# Reviewing a minibinder against a ribonuclease P protein

A phenylalanine projects from one of the target's helices, close to a β-strand and within a site rich in arginine and lysine. The target is a bacterial ribonuclease P protein component, possibly a single domain of it, and the binder has 86 residues. Nothing here has been tested in the laboratory: structures and binding effects alike are computed.

Target sequence: MLQKRYRLPPRLFNYIYDKGKKFRNEYGMLIATSYSSDITPKFGFVVSKKIGDAPDRHRMTRLLRVIVHESIEEFDLKDNGYIYEYIAFRFCDDYHELKKSFQKLLKKSIEYEKSNTLDN

Starting binder: MTIKDIEHYLVLIDDSPSAIANANSPGVNWVYEVELEDGRELEIERYGDGTYSDLYQIPVDGKEPLSPEELAALKEEAIKEIEKLD

This is the structural model for those sequences.
């Protein structure tokens, strides 16, 4: 389970999609937007039904949650005020491949966030 | 029998732009992962029309299946907890 403080509330899934900047690759799409100053980051997951049945989706979302916890520490995202939605389009149960793919998108979002912060 | 935690994610029934854009559309189901205090894991879906699936037990090593009667009772409890998340 993702720690409760990092869980995207249900009502914000549409907000992020509508307001957020989209970063995609062949495995998925990360959508990111600022939401409120000094809050912990929130992450929500969306999985295509084409990925597999419920056990496969459950296994992949477990990996993504581990990767998110690690990414928050590795990229020092605590209290960054951002909310995120990750949409998975391709199944991956290889921790290292999934982490590499997810973190490429996260790095792009962080570069975009810094550019926008400097413009303000 | 005691629910410890519920976490959610969404499932796209198709990958259409309208399903991706609207978490409340018929193209999206809400999936709730339910953890019990004894470590059993369950799952239930909420469909776009607001109705719920049956509660499904996700296999965990060393955890025996719950009876259909236990799952039905836990389904009602889980739905109450899920509706608090909104």
């Amino acid at each position: 389970m993702l720690q409760k403080r990092y869980r995207l509330p249900p009502r914000l899934f549409n907000y992020i999609y509508d307001k957020g900047k989209k970063f995609r690759n062949e495995y998925g799409m990360l959508i990111a937007t600022s939401y409120s100053s000094d809050i912990t980051p929130k992450f929500g997951f969306v999985v295509s039904k084409k990925i597999g049945d419920a056990p496969d989706r459950h296994r992949m979302t477990r990996l993504l949650r581990v990767i998110v916890h690690e990414s928050i520490e590795e990229f020092d995202l605590k209290d960054n005020g951002y909310i995120y939605e990750y949409i998975a389009f391709r199944f991956c149960d290889d921790y290292h491949e999934l982490k590499k793919s997810f973190q490429k998108l996260l790095k792009k979002s962080i570069e975009y966030e810094k550019s926008n912060t400097l413009d303000n | 029998m005691t629910i410890k935690d519920i976490e959610h994610y969404l499932v796209l029934i198709d990958d259409s732009p309208s399903a991706i854009a609207n978490a409340n559309s018929p193209g999206v189901n809400w999936v709730y992962e339910v953890e019990l205090e004894d470590g059993r894991e369950l799952e239930i879906e909420r469909y776009g029309d607001g109705t719920y699936s049956d509660l499904y037990q996700i296999p965990v090593d060393g955890k025996e299946p719950l009876s259909p009667e236990e799952l039905a009772a836990l389904k009602e409890e889980a739905i109450k907890e899920i509706e608090k998340l909104d």

In the starting model, the binder's first strand pairs with the target's backbone at Phe45, Val47 and Lys49. Its first helix lies against target Tyr17, and acidic side chains meet target Arg7, Arg62 and Arg65. Each variant is built on the best design so far and compared with it. All substitutions are in the binder.

## 1. p.Leu10Met

Leu10, in the first strand, rests against target Phe13 and Val46 and makes backbone hydrogen bonds with Phe45 and Val47. With methionine here, the predicted effect is positive, and Met10 is carried forward.

The new residue keeps the same partners, while binder Glu7 loses touch with target Leu2 and binder Val11 with target Arg57. These contacts do not explain the gain, though a flexible, unbranched side chain may fit better between Phe13 and Val46.

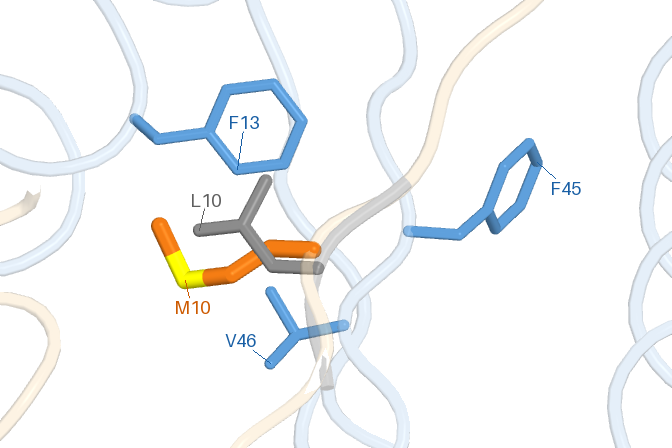
The p.Leu10Met substitution, with the old side chain in gray, the new one in orange, and target Phe13, Phe45 and Val46 in blue. Throughout, dashed lines are the polar contacts of just the one model drawn; the description keeps to bonds found in a majority of the models.

## 2. p.Ala21Pro and p.Trp30Phe

Ala21, in the first helix, only brushes target Asn14 and Tyr17, while Trp30, in the second strand, lies against target Pro10 and Phe13. Together the substitutions are predicted to diminish binding.

Phe30 keeps the tryptophan's partners, and Pro21 grazes Tyr17. Nearby, binder Pro17 trades target Tyr17 for Phe89, and binder Ile20 leaves target Val46. This suggests a shifted helix, but the variant cannot separate the two substitutions.

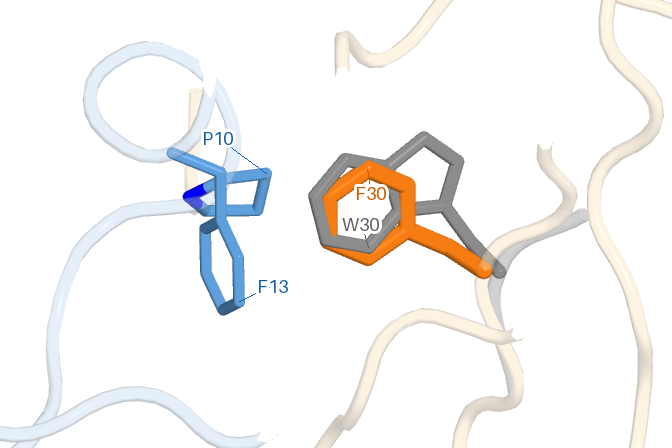
The p.Trp30Phe substitution beside target Pro10 and Phe13.

## 3. p.His8Pro

His8, in the first strand, hydrogen-bonds to the backbone of target Leu8 and touches Pro10 and Phe13. The predicted effect of proline is strongly negative.

Of those partners, only Pro10 remains. Proline cannot donate a hydrogen bond, and its ring restricts the backbone, so it probably both removes an anchor and distorts the strand that pairs with the target.

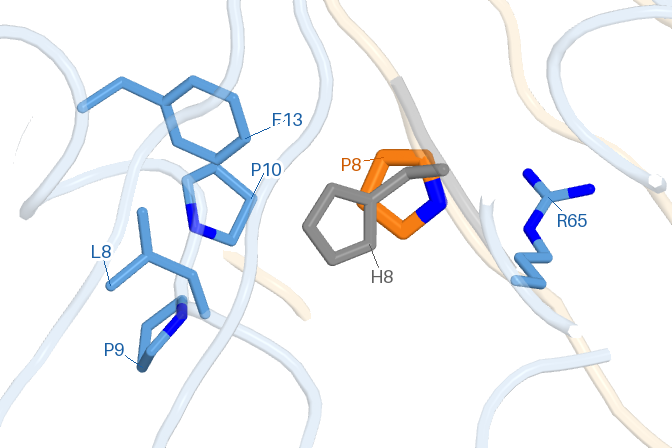
The p.His8Pro substitution among target Leu8, Pro10 and Phe13.

## 4. p.Leu12Ile and p.Ala21Pro

Leu12 touches target Val46 and pairs through its backbone with Val47 and Lys49; Ala21 lightly contacts target Asn14 and Tyr17. This combination is predicted to diminish binding sharply.

Ile12 retains the leucine's contacts, and Pro21 just reaches Asn14. Again binder Pro17 loses target Tyr17 and binder Ile20 loses Val46. Leu12 and Ile20 share Val46 as a partner, so changes to strand and helix may compound each other.

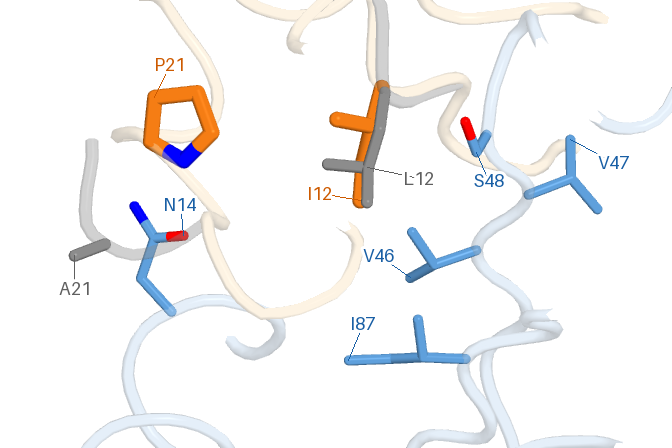
The p.Leu12Ile and p.Ala21Pro substitutions with target Asn14, Val46 and Ile87.

## 5. p.Ala21Pro

Here the helix's Ala21, with its light touch on target Asn14 and Tyr17, is the only residue changed. The predicted effect is negative.

Pro21 makes a backbone hydrogen bond to Asn14 and sits against Tyr17, which looks like an improvement locally. However, binder Pro17 and Ile20 lose target Tyr17 and Val46, respectively. Proline lacks the amide hydrogen used in helical bonding, and it probably reshapes the helix at its neighbors' expense.

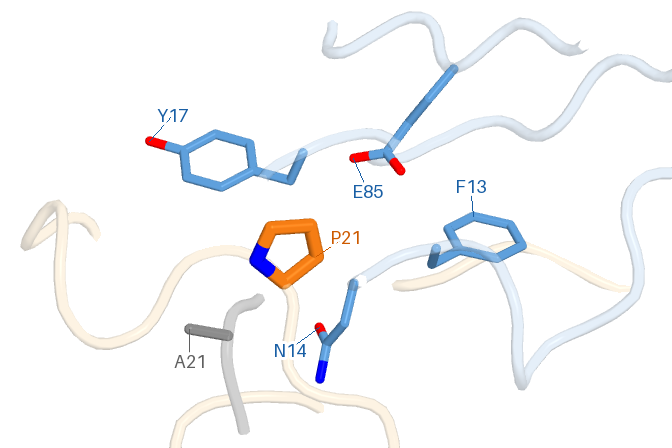
The p.Ala21Pro substitution near target Asn14 and Tyr17, with the old binder laid onto the new pose.

## 6. p.Leu12Ile

Leu12, which lies against target Val46 and bonds to the backbone of Val47 and Lys49, now changes on its own. Isoleucine is predicted to diminish binding.

All those contacts survive, and binder Ala21 even gains a backbone hydrogen bond to target Asn14, so the contacts offer no explanation. Isoleucine branches closer to the backbone than leucine and may fit less comfortably beside Val46.

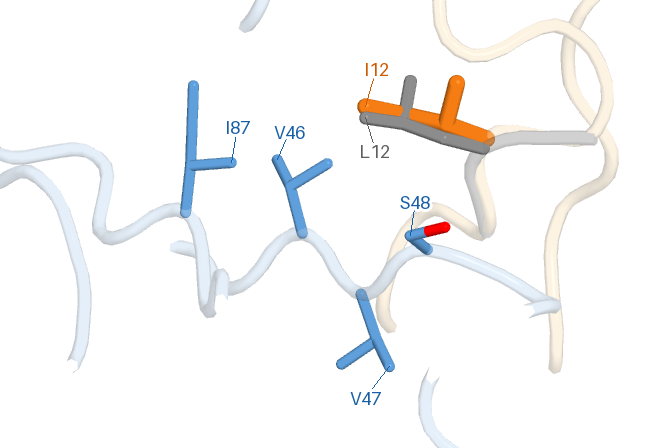
The p.Leu12Ile substitution near target Val46, Val47, Ser48 and Ile87.

## 7. p.Tyr9His

Tyr9 extends from the first strand across target Phe45, Val47, Arg57 and Thr61. Replacing it with histidine has a large negative predicted effect.

His9 keeps Phe45, Val47 and Thr61 but no longer reaches Arg57, while binder Asp5 and Glu35 pick up target Met1. The smaller, more polar ring probably covers this largely nonpolar patch less well.

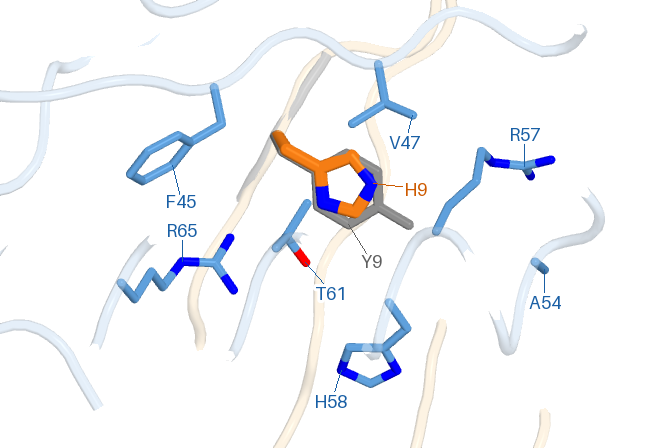
The p.Tyr9His substitution among target Phe45, Val47, Arg57 and Thr61.

## 8. p.Leu85Val

Binder Leu85, at the end of the second helix, touches target Pro10. With valine, the predicted effect is neutral, and the leucine stays.

The shorter Val85 only skims target Pro10 and Arg11. Since loosening this contact makes no clear difference, it probably contributes little.

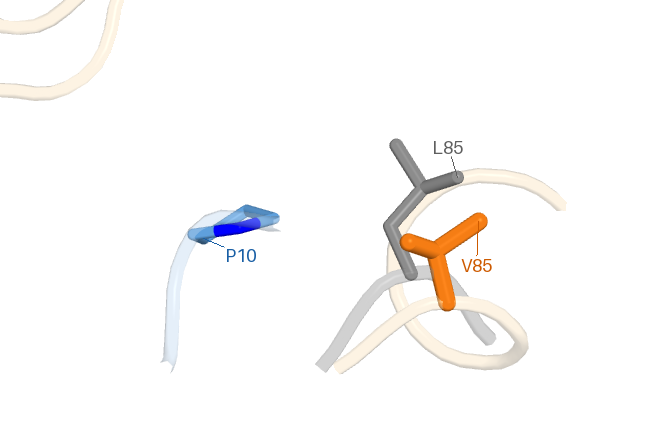
The p.Leu85Val substitution beside target Pro10.

## 9. p.Ile20Tyr

Ile20, in the first helix, nestles among target Tyr17, Val46 and Ile87. Tyrosine in its place is predicted to diminish binding.

Tyr20 keeps Tyr17 and hydrogen-bonds to target Glu85, but gives up Val46 and Ile87; binder Pro17 also loses target Tyr17. The ring seems too long for this hydrophobic recess, and the new polar bond apparently does not repay the lost packing.

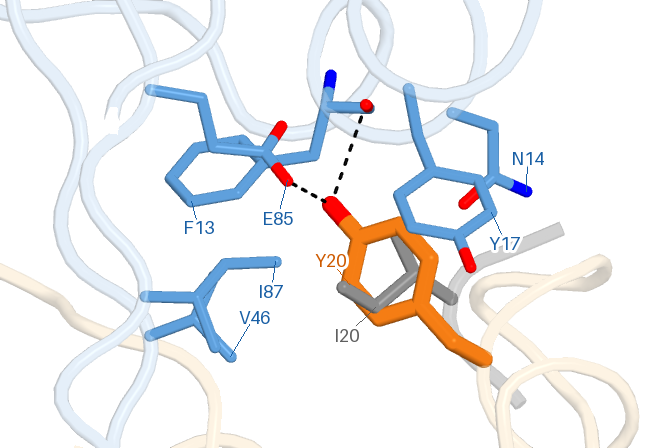
The p.Ile20Tyr substitution with target Tyr17, Val46, Glu85 and Ile87.

## 10. p.Tyr32Glu and p.Glu41Arg

Tyr32, in the second strand, grazes target Pro10, and Glu41, in the third, forms a salt bridge with target Arg62. For the pair, the predicted effect is negative.

Glu32 has no consistent target partner, and Arg41 places a positive charge near Arg62. Turning attraction into repulsion is a plausible cause, although losing the tyrosine could also contribute.

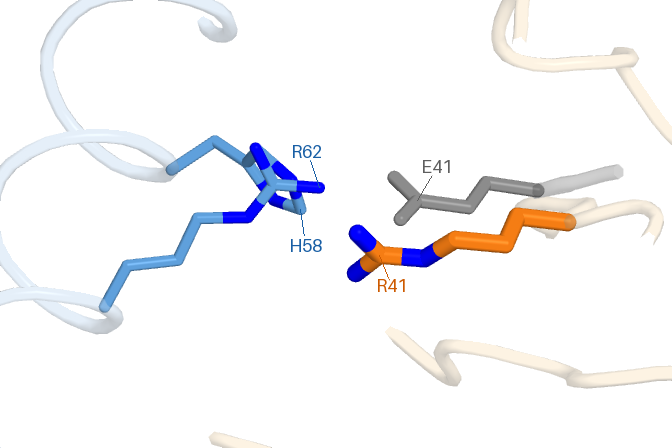
The p.Glu41Arg substitution near target His58 and Arg62.

## 11. p.Glu7Asp

Glu7, in the first strand, forms salt bridges with target Arg7 and Arg65 and touches Met1. Shortening it to aspartate leaves predicted binding about the same, so Glu7 is retained.

Asp7 preserves the salt bridges and hydrogen-bonds to the backbone of target Leu2. The flexible arginines can presumably reach either acid, suggesting that side-chain length matters little here.

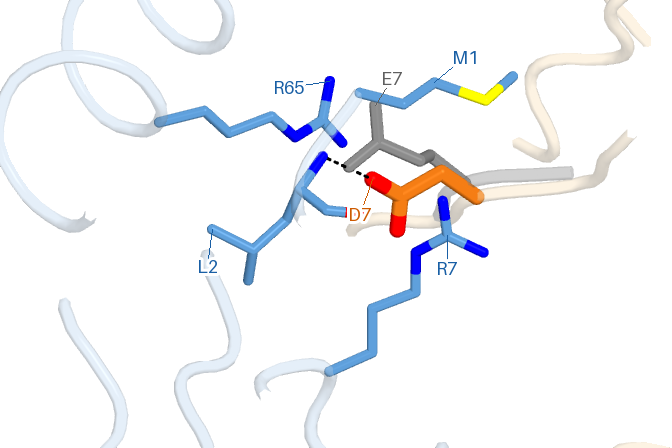
The p.Glu7Asp substitution with target Met1, Leu2, Arg7 and Arg65.

## 12. p.Glu41Lys

Glu41, the salt-bridge partner of target Arg62, becomes lysine with no accompanying change. This is predicted to diminish binding severely.

The variant cannot be placed reliably on the target, so its contacts are unknown. Repulsion from Arg62 is a reasonable inference and agrees with the arginine in variant 10, though it does not explain why this variant fares so much worse.

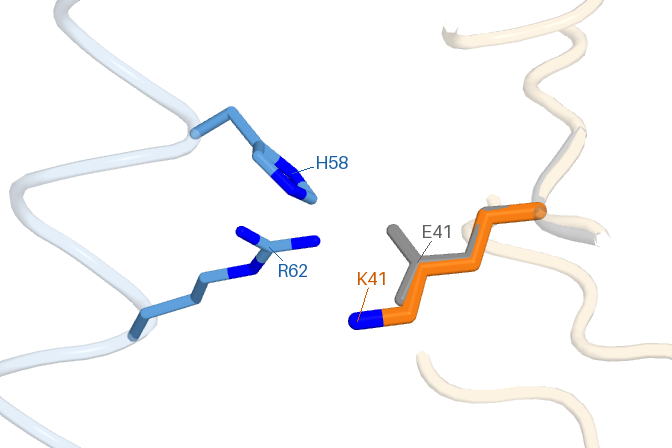
The p.Glu41Lys substitution near target His58 and Arg62, with the variant laid onto the earlier design's pose.

## 13. p.Glu33Asp

From the second strand, Glu33 lies against target His58, hydrogen-bonds to it and forms a salt bridge with Arg65. With aspartate, the predicted effect is strongly negative.

No trustworthy binding arrangement emerges. The charge is unchanged, so the shorter acid may be unable to reach both partners, or may suit the strand less well. The same shortening that is tolerated at binder position 7 is costly here.

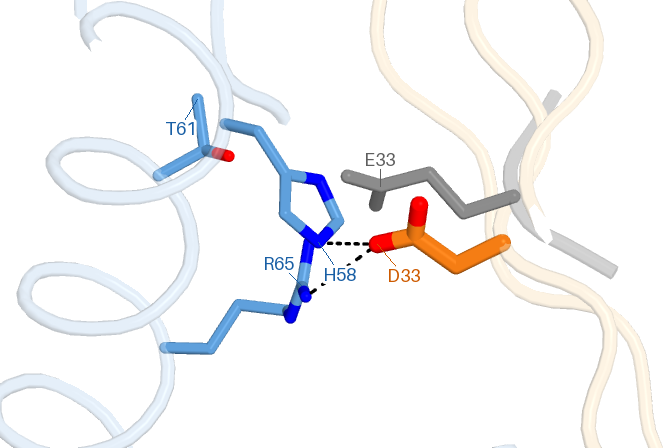
The p.Glu33Asp substitution with target His58, Thr61 and Arg65.

## 14. p.Asn29Lys and p.Trp30Phe

These residues are neighbors in the second strand: Asn29 has no regular target contact, and Trp30 rests against target Pro10 and Phe13. The pair is predicted to boost binding, and both join Met10 in the best design so far.

Phe30 keeps the same partners, and binder Ala21 settles against target Tyr17. Lys29 sits near target Lys49 and Arg57, where like charges would normally be unfavorable. The smaller ring may fit better, but the contacts do not clearly explain the gain, and neither substitution is tested alone.

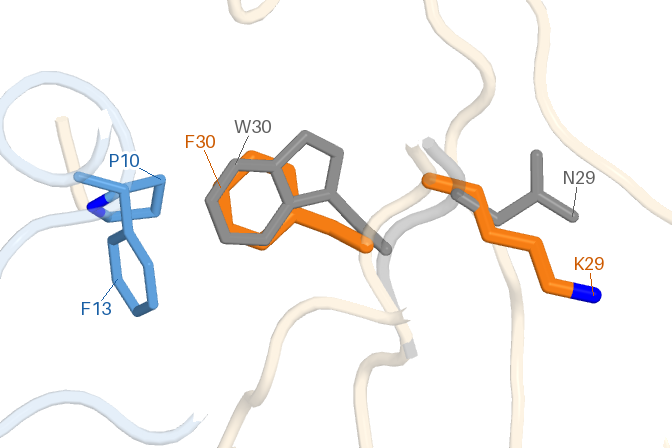
The p.Trp30Phe and p.Asn29Lys substitutions, with target Pro10 and Phe13.

## 15. p.Ala23Arg

Ala23, in the loop after the first helix, touches target Asn14. The predicted effect of arginine is negative.

Arg23 keeps Asn14, reaches target Tyr17 and forms a salt bridge with target Glu85. Meanwhile, binder Asp15 loses its packing against target Lys50, binder Pro17 leaves target Tyr17, and binder Ser18 loses its backbone hydrogen bond to that tyrosine. Accommodating the long side chain probably displaces this stretch of the binder.

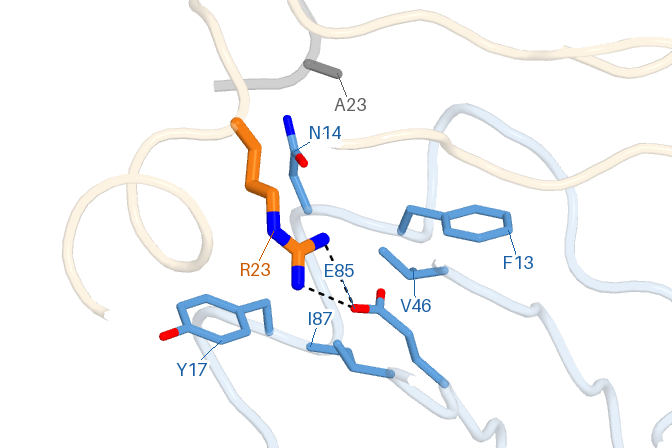
The p.Ala23Arg substitution with target Asn14, Tyr17 and Glu85, the old binder laid onto the new pose.

## 16. p.Leu12Ile and p.Ala21Pro

This pair returns on the design carrying Lys29 and Phe30. Leu12 still contacts target Val46, Val47 and Lys49, while Ala21 now lies against target Tyr17 and makes a backbone hydrogen bond to Asn14. The substitutions are predicted to diminish binding.

Ile12 keeps its contacts, but Pro21 retains only Tyr17. Binder Asn22 and Ala23 take up hydrogen bonds to Asn14, while Pro17 and Ser18 lose target Tyr17 and Ile20 loses Val46. The helix again appears to shift.

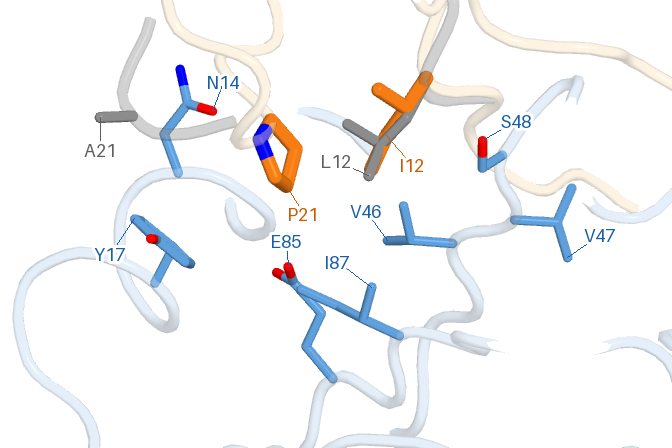
The p.Leu12Ile and p.Ala21Pro substitutions with target Asn14, Tyr17 and Val46.

## 17. p.Ala21Pro and p.Ile58Val

Ala21 engages target Asn14 and Tyr17, whereas binder Ile58, in a loop, makes no lasting contact with the target. Here the predicted effect is negative.

Val58 likewise has no steady partner, and Pro21 keeps Tyr17 without the bond to Asn14. Binder Pro17 and Ser18 lose target Tyr17, and binder Val11 loses target Lys49. Given variant 5, proline is the likelier cause, though the valine's share is unknown.

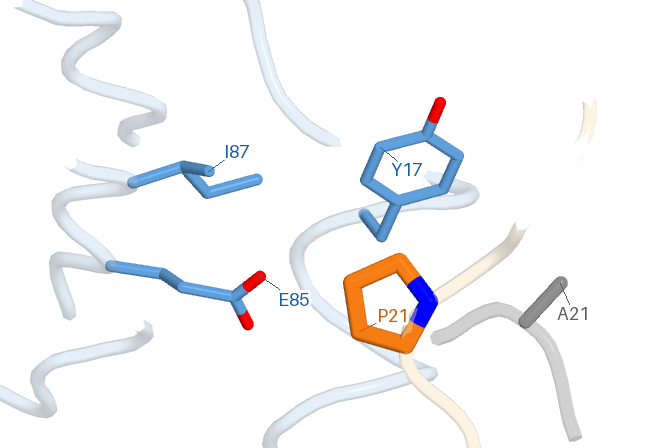
The p.Ala21Pro substitution near target Tyr17, Glu85 and Ile87, with the old binder laid onto the new pose.

## 18. p.Leu12Ile and p.Glu76Ala

Leu12 meets target Val46 and pairs with Val47 and Lys49; Glu76, in the second helix, has no steady target partner. The combination is predicted to diminish binding.

Ile12 keeps its contacts, Ala76 makes no regular ones, and binder Ile13 gains target Lys49. However, binder Pro17 and Ser18 lose target Tyr17, and Ile20 loses Val46. A poorer isoleucine fit would agree with variant 6, but removing Glu76 may also matter.

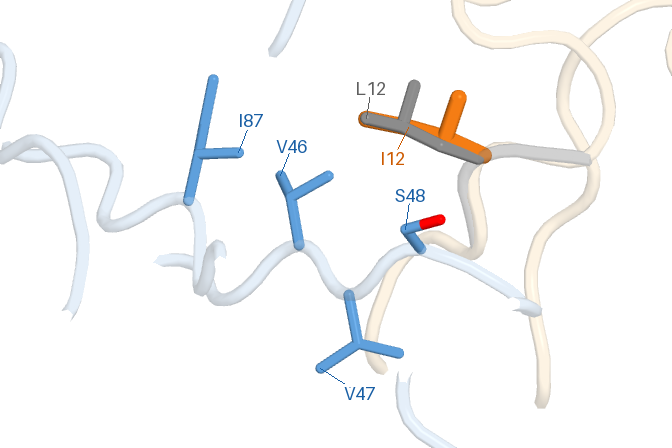
The p.Leu12Ile substitution beside target Val46, Val47, Ser48 and Ile87.

## What this target wants from a binder

The best design overall is variant 14, carrying p.Leu10Met, p.Asn29Lys and p.Trp30Phe. It is predicted to bind much better than the starting design, and its interface is modelled with confidence.

Final binder: MTIKDIEHYMVLIDDSPSAIANANSPGVKFVYEVELEDGRELEIERYGDGTYSDLYQIPVDGKEPLSPEELAALKEEAIKEIEKLD

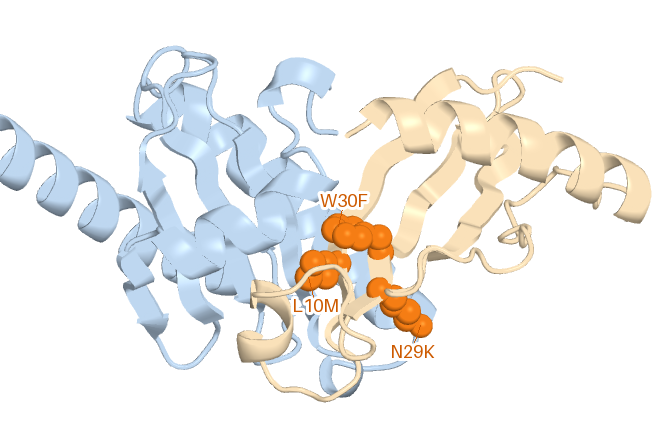
The final complex, with the target in pale blue, the binder in pale orange, and side chains that differ from the start as orange spheres.

The predictions favor a binder strand that pairs with target Phe45, Val47 and Lys49. Along it, they favor His8 bonding to the backbone of target Leu8, a large aromatic Tyr9 over Phe45 and Val47, methionine at position 10 between Phe13 and Val46, and leucine rather than isoleucine at 12. Binder Phe30 also covers target Phe13 and Pro10, though its benefit is seen only together with Lys29.

In the first helix and following loop, the predictions favor compact side chains: Ile20 against target Tyr17, Val46 and Ile87, and alanine at 21 and 23. Larger residues that reach target Glu85 come with lost packing and weaker predicted binding. Proline is best avoided at binder positions 8 and 21.

Facing the target's arginines, the predictions favor acids. Binder position 7 accepts glutamate or aspartate, while position 33 calls for glutamate to meet His58 and Arg65. Positive charge is best avoided at position 41, even though the Glu41 salt bridge to Arg62 is not a steady feature of the final model.